Side-chain swaps in a minibinder against ribosomal protein bL9

The target was large ribosomal subunit protein bL9 from Buchnera aphidicola.

Target sequence: MKIILLKDIQNLGKFGNIITVKSGYARNYLIPYGMALFANKENIQNLQNKKQDVQIKEIIKIKNSYLRIRKIKEKTPIVIFSKASKKGKLFGSIGLKEILNAITGLGIKIKKNELIIRDGLIRNLGNYNIIFQPHKEVSCYIAIKILSR

Starting binder sequence: GSSIFEEIFDAPDEDLAIVFMALAKRFRNPDLAIRIIILLFKQGGGKPGDSTEPFFSFYNNGDPSEEEVYEFFDEDFFDFLEEVIKRLRRRR

This is the structural model for those sequences.
Amino acid sequence: MKIILLKDIQNLGKFGNIITVKSGYARNYLIPYGMALFANKENIQNLQNKKQDVQIKEIIKIKNSYLRIRKIKEKTPIVIFSKASKKGKLFGSIGLKEILNAITGLGIKIKKNELIIRDGLIRNLGNYNIIFQPHKEVSCYIAIKILSR
Amino acid sequence: GSSIFEEIFDAPDEDLAIVFMALAKRFRNPDLAIRIIILLFKQGGGKPGDSTEPFFSFYNNGDPSEEEVYEFFDEDFFDFLEEVIKRLRRRR
Repeated sequence: MKIILLKDIQNLGKFGNIITVKSGYARNYLIPYGMALFANKENIQNLQNKKQDVQIKEIIKIKNSYLRIRKIKEKTPIVIFSKASKKGKLFGSIGLKEILNAITGLGIKIKKNELIIRDGLIRNLGNYNIIFQPHKEVSCYIAIKILSR
Repeated sequence: GSSIFEEIFDAPDEDLAIVFMALAKRFRNPDLAIRIIILLFKQGGGKPGDSTEPFFSFYNNGDPSEEEVYEFFDEDFFDFLEEVIKRLRRRR
């Protein structure tokens, strides 16, 4: 029996592959559990149409991500004032919450899970780069400047 | 004037779908078509690079580099792209 896989299955194949399996395996396990479909023309065409739809939606998401990066870049460096010693050590620390609040204060909508700080909390004055990742395929560095108040 | 890059970047979602399908058909490679569109967006929506310039994270093996994708941007490619854009303009 020819079937179309609806997910990656170890030892059978990847999503969208057309394979031949024993009829009982398909009818009693793969198809009822939503792991495969019969490989007829209608199901093949419907799967191809869904794949195209997903790809088009990804392109639109990528464009929107690029627009968001452009708007943030127009406002870099993101300046944050904090109390520090004469040697430049912060009395507290600056993390994702503080950076998110600074960006949101500039009128930019951004989610906490879109920001990545590689080196943990910031504890000194200076210039830092963080990663803004609005999409799995698209990232940029955002310049942060920590100044004494 | 508006360049072909700016026109693609500013295109509505339905027109972008037409561009994607035309590129996917021309190259018989939908993943390459996505990569091409990403670079078209960079050219049309991007401004002078700095240390915060967008970068791409390509999933899975064998994806071409940005330079390798730019090699498809020859005269025949731009002639093709212009014909696609002419179709989109007539729909407006």

Nothing was measured at the bench; every structure and outcome described here was a computed prediction.

The first mutant combined Phe9Leu, Phe20Tyr and Ile34Leu, and the change seemed to help predicted binding. Leu9 kept the contact with target Leu67 but gave up Tyr66 and a backbone hydrogen bond to Lys63. Tyr20 still lay against target Gln55, Ile56 and Ile59, while Leu34 kept Ile59 and left Gln55. The binder shifted, and its Asp10 and Asp13 formed salt bridges with target Arg70 and Lys63, which may have outweighed the losses. This became the running best.

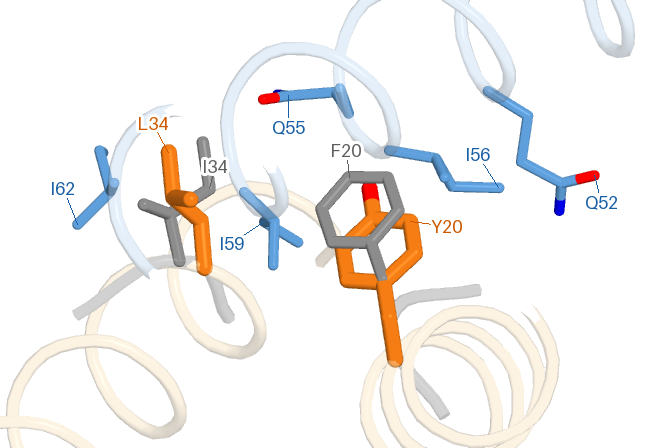
Phe20Tyr and Ile34Leu near target Gln55, Ile56 and Ile59, with old side chains gray, new ones orange and target residues blue. Only one of the repeated predictions is pictured each time, with dashes for its possible hydrogen bonds; the text counts only contacts that most of the models share.

With Leu9Val and Ser57Ala, the binder's modelled hold on the target loosened. The shorter Val9, in the first helix, no longer reached target Leu67 and only grazed Lys63 and Arg70. Loop residue Ala57 gained target Val138, and the binder moved. Losing the hydrophobic contact with Leu67 was a plausible cost, and neither swap was kept.

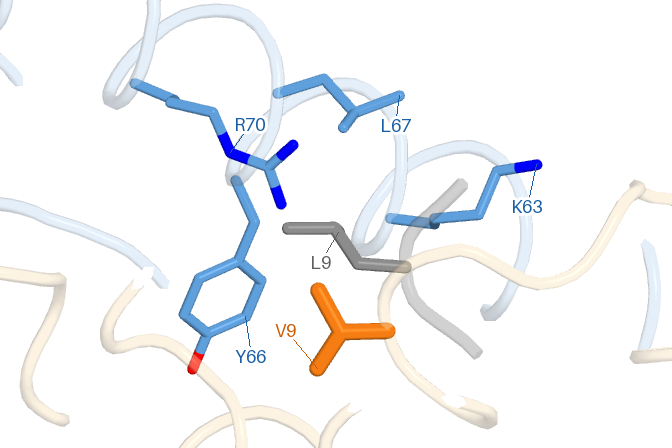
Leu9Val beside target Lys63, Tyr66, Leu67 and Arg70.

In the prediction, Asp10Glu and Ile37Thr rendered the binder far less sticky toward the target. Asp10 had paired with target Arg70, and Ile37 had rested on target Ile59. The mutant could not be placed reliably, so there were no new contacts to explain the size of the drop. It was discarded.

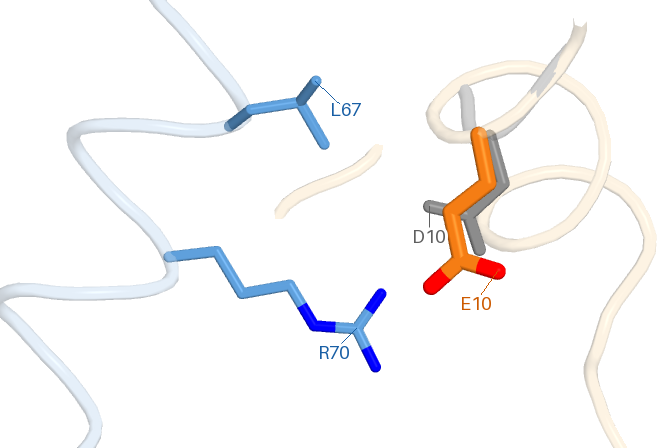
Asp10Glu beside target Leu67 and Arg70.

There was reason to expect that Leu16Thr, Ile38Val and Phe58Tyr made binding much weaker. Leu16 had covered target Ile59 and Lys63, Ile38 had met target Ile62, and Phe58 had only brushed target Glu137. No dependable complex emerged, perhaps because two hydrophobic side chains facing the target's helical surface shrank at once. The running best stood.

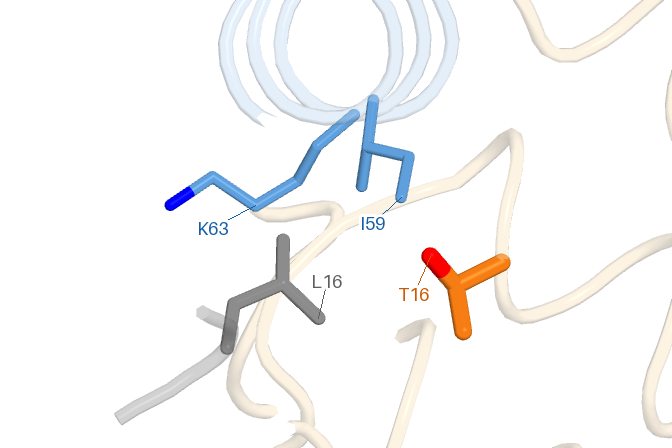
Leu16Thr, overlaid on the earlier design's pose, with target Ile59 and Lys63.

The Leu9Met, Phe41Lys and Pro54Leu swaps seemed to hurt predicted binding badly. Phe41, in the third helix, had sat among target Ile59, Ile62, Lys63 and Tyr66, whereas Leu9 had touched just Leu67 and Pro54 had no regular partner. A lysine in that largely nonpolar patch, beside another positive charge, was the likeliest problem, although the mutant's placement was too uncertain to tell. All three were dropped.

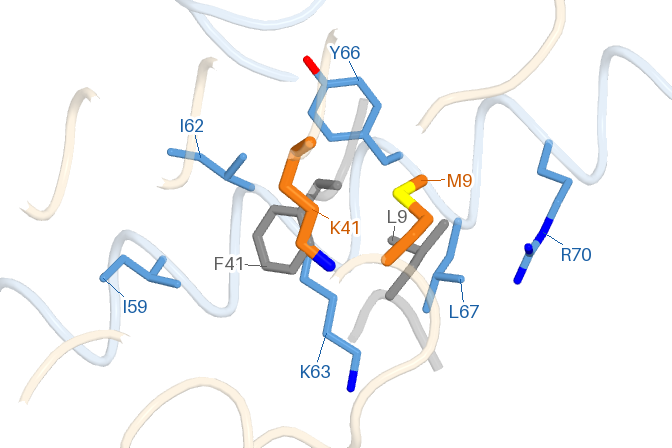
Phe41Lys and Leu9Met with target Ile59, Ile62, Lys63, Tyr66 and Leu67.

With Ala17Tyr, Met21Tyr and Glu53Asn, the computed grip slackened. Tyr17 still met target Ile56, but Tyr21 hardly reached Gln52, where methionine had packed, and Asn53 lost target Tyr141. Binder Leu16 and Tyr20 also came away from target Ile59 and Gln55, respectively, suggesting that two added rings crowded the second helix. The mutant was set aside.

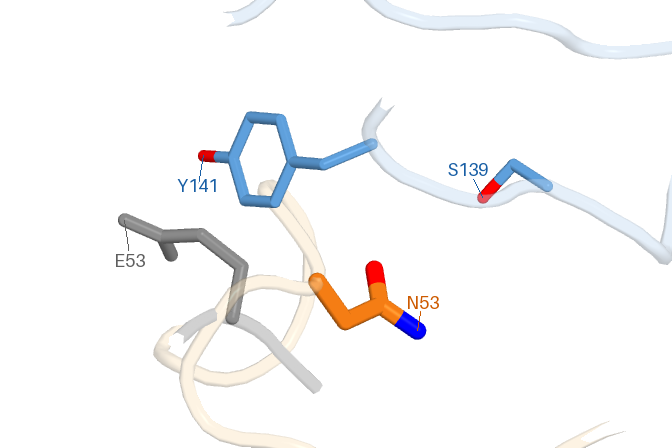
Glu53Asn near target Ser139 and Tyr141.

In the model, Phe41Leu and Gly45Met made the binder stickier. Leu41 kept target Lys63 and Tyr66 while giving up Ile59 and Ile62. A turn further along, Gly45 had merely skimmed target Arg70, but Met45 lay across Tyr66, Ile69 and Arg70. Covering that surface with a flexible nonpolar chain probably repaid the smaller residue at 41, though neither swap was tested alone. Both entered the running best.

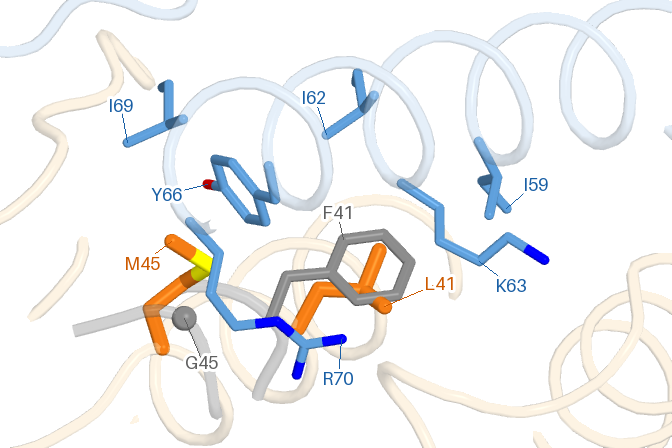
Phe41Leu and Gly45Met with target Lys63, Tyr66, Ile69 and Arg70.

Pro12Ile, Pro54Ala and Phe55Leu together were expected to weaken binding greatly. Pro12 had been marginal, but Pro54 had leaned on target Tyr66, and Phe55 had lain along target Ser139, Cys140 and Tyr141, with a backbone-to-backbone hydrogen bond to Ser139. The binder shifted, none of the new residues held a lasting contact, and its Thr52 and Phe56 lost packing too. The rigid proline and the aromatic ring may jointly have seated this loop. Nothing was carried forward.

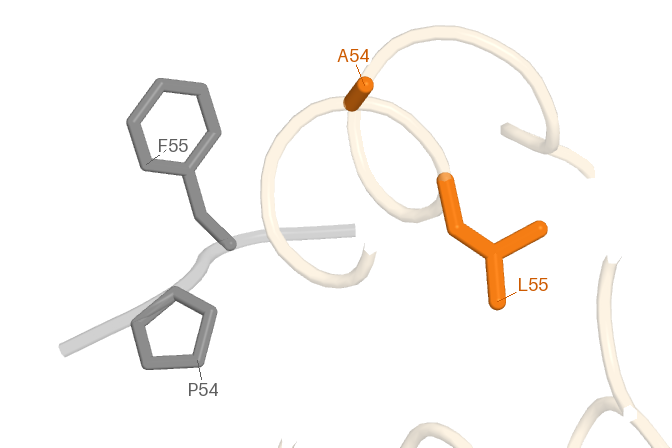
Phe55Leu and Pro54Ala, with the old binder overlaid on the new pose and no target residue near enough to draw.

The Asp10Glu, Met21Val and Leu34Ala swaps seemed to do little to predicted binding. Glu10 preserved the salt bridge to target Arg70 and added packing against it. Val21 drew back from target Ile56, and Ala34 kept target Gln55 but lost Ile59. Glutamate at 10 was thus tolerable here, unlike in its earlier pairing with Ile37Thr. The running best was unchanged.

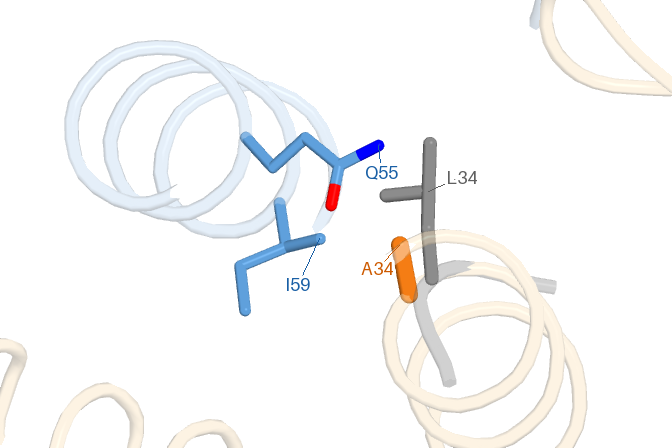
Leu34Ala beside target Gln55 and Ile59.

With Ile37Val, Thr52Leu and Asn60Asp, the modelled hold stayed about the same. Val37 still reached target Ile59, and position 60 remained without a stable partner. Thr52 had hydrogen-bonded to target Lys73, whereas Leu52, lacking a hydroxyl, settled on target Tyr141. This looked like an even trade of a polar contact for a nonpolar one, and the swaps were not adopted.

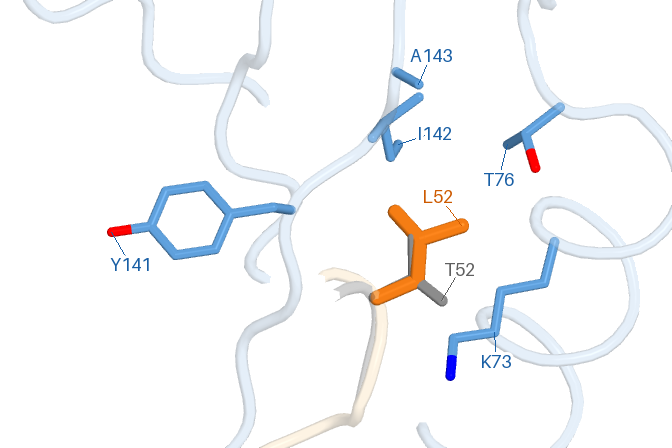
Thr52Leu among target residues including Lys73 and Tyr141.

As computed, Leu16Tyr, Ala17Leu and Leu41Ile left the binder much less sticky. Leu16 had contacted target Ile59 and Lys63, Ala17 target Ile56, and Leu41 target Lys63 and Tyr66. The mutant had no trustworthy docked arrangement. Extra bulk on the second helix, or branching nearer the backbone at 41, may have spoiled a close fit. It was discarded.

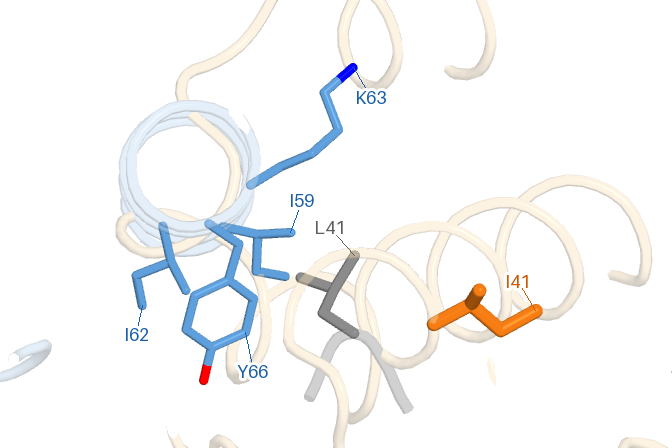
Leu41Ile, overlaid on the earlier design's pose, with target Ile59, Ile62, Lys63 and Tyr66.

There was reason to expect that Met21Gln, Pro30Ser and Ile37Thr made binding stronger. Pro30 had only brushed target Lys51 and Gln55, whereas Ser30 hydrogen-bonded to Gln55, a plausible source of the gain. Gln21 and Thr37 preserved the packing on target Ile56 and Ile59. Both Ile37Thr and Asp10Glu had now been tolerated, so their earlier joint failure presumably reflected the pairing or the design they were made in. All three swaps joined the running best.

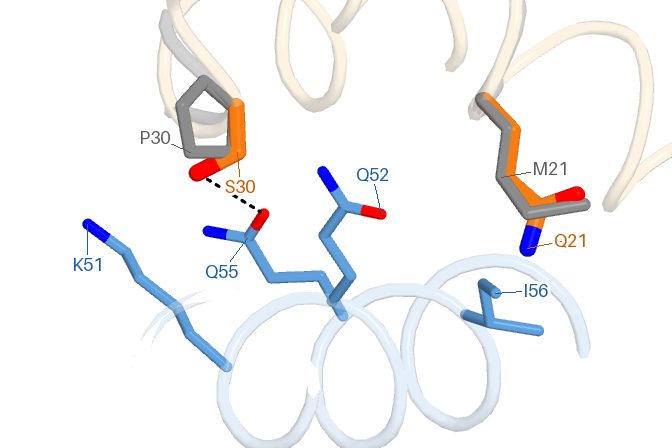
Pro30Ser and Met21Gln with target Lys51, Gln52, Gln55 and Ile56.

The Leu16Asn, Ala17Asp and Met45Leu change seemed to damage predicted binding severely. Leu16 and Ala17 had faced target Ile59 and Ile56, and Met45 had spanned target Tyr66, Ile69 and Arg70. No reliable placement was found. Burying an amide and a carboxylate against isoleucines would strip them of water without supplying hydrogen-bond partners, though the shorter reach of Leu45 could also have mattered. None was kept.

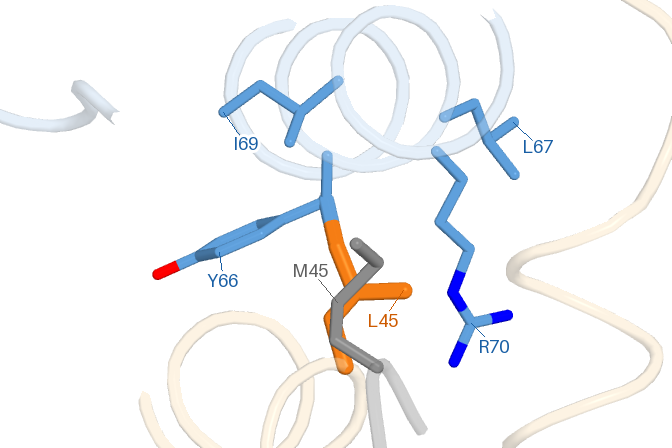
Met45Leu beside target Tyr66, Leu67, Ile69 and Arg70.

With Leu16Trp, Glu53Arg and Phe55Leu, the predicted hold loosened. Trp16 kept target Lys63 but lost Ile59, and Arg53 gave up what had been only faint contacts. Leu55 retained the backbone bond to target Ser139 and touched Tyr141, but no longer packed against Ser139. Poorer coverage at both 16 and 55 may have accounted for the decline, and the running best stood.

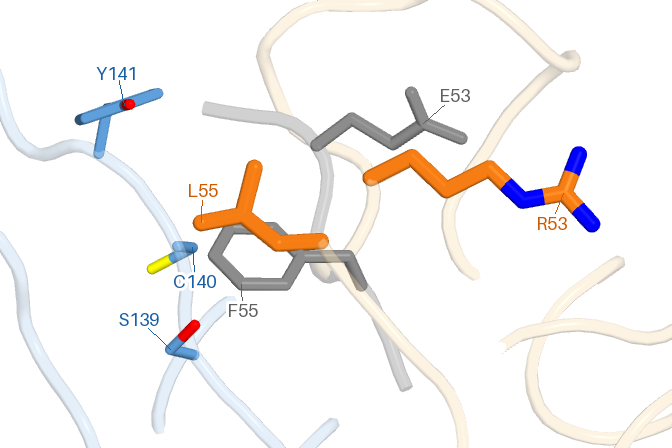
Phe55Leu and Glu53Arg with target Ser139, Cys140 and Tyr141.

In the model, Leu34Trp, Met45Ile and Phe56Asn rendered the binder about as sticky as before. Trp34 added target Glu58 and Ile62 to its Gln55 and Ile59 contacts, and Asn56 hydrogen-bonded to target Tyr66, which phenylalanine had scarcely reached. Ile45 kept Tyr66 but lost target Ile69 and Arg70. Gains and losses apparently cancelled, and the swaps were left out.

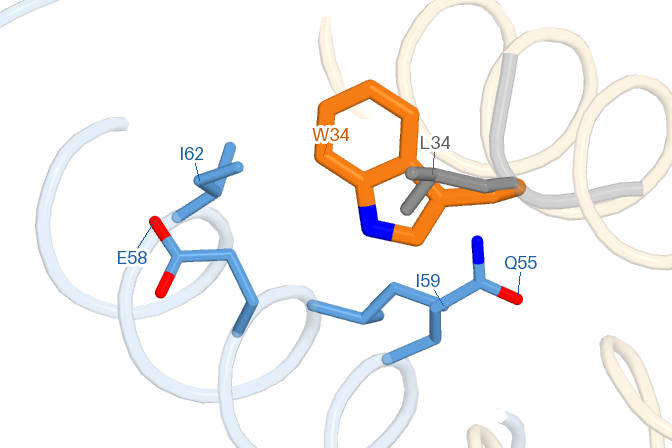
Leu34Trp with target Gln55, Glu58, Ile59 and Ile62.

Asp10Trp and Ala11Glu were expected to make binding weaker. Trp10 lay against target Leu67 and Arg70 but could not form the aspartate's salt bridge, while Glu11 kept the backbone hydrogen bond to target Lys63. Binder Glu6 and Gly44 picked up Arg70, yet binder Phe55 lost its backbone bond to target Ser139, so the cost may have been partly distant from the swaps. Neither was retained.

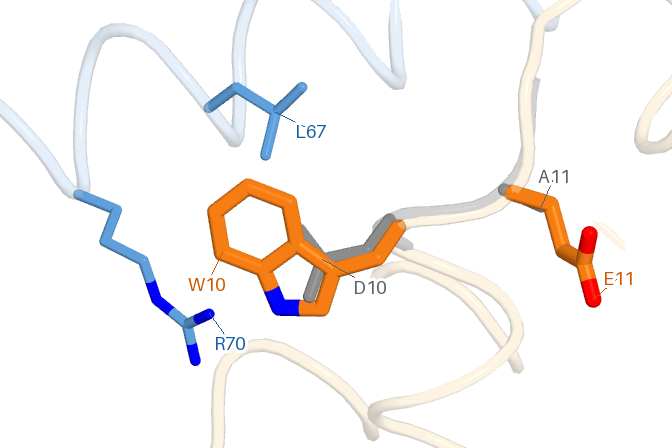
Asp10Trp and Ala11Glu beside target Leu67 and Arg70.

The best design overall carried Phe9Leu, Phe20Tyr, Met21Gln, Pro30Ser, Ile34Leu, Ile37Thr, Phe41Leu and Gly45Met, and it was predicted to bind far better than the start.

Final binder sequence: GSSIFEEILDAPDEDLAIVYQALAKRFRNSDLALRITILLLKQGMGKPGDSTEPFFSFYNNGDPSEEEVYEFFDEDFFDFLEEVIKRLRRRR

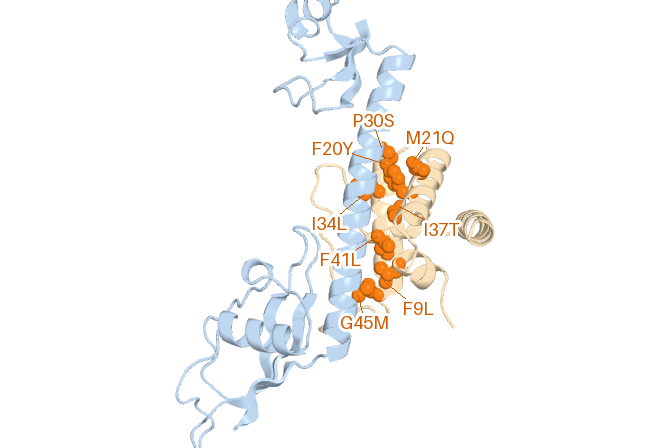
The final complex, with the target pale blue, the binder pale orange and side chains that differ from the start as orange spheres.

Taken together, the predictions favored close-fitting, mostly nonpolar cover for the target's helical surface from Ile56 to Arg70. On the binder, that meant leucine at 9, 16 and 41, a small alanine at 17, tyrosine at 20, isoleucine at 38 and a long, flexible methionine at 45. Polar contacts bordered this patch, with binder Asp10 and Asp13 paired to target Arg70 and Lys63, and binder Tyr20 and Ser30 hydrogen-bonded to target Gln55. The binder loop supplied a second anchor, with Pro54 on target Tyr66 and Ile69 and the aromatic Phe55 along target Ser139 and Tyr141. Binder positions 21, 34 and 37 accepted more variety.

Because the swaps always came in groups, the warnings remained inferences. Every mutant that replaced binder Leu16, Ala17 or Phe55 was predicted to bind worse. The predictions also argued against bulk or strong polarity at 16 and 17, a positive charge at 41, a shorter side chain at 9 and loss of the acid at 10.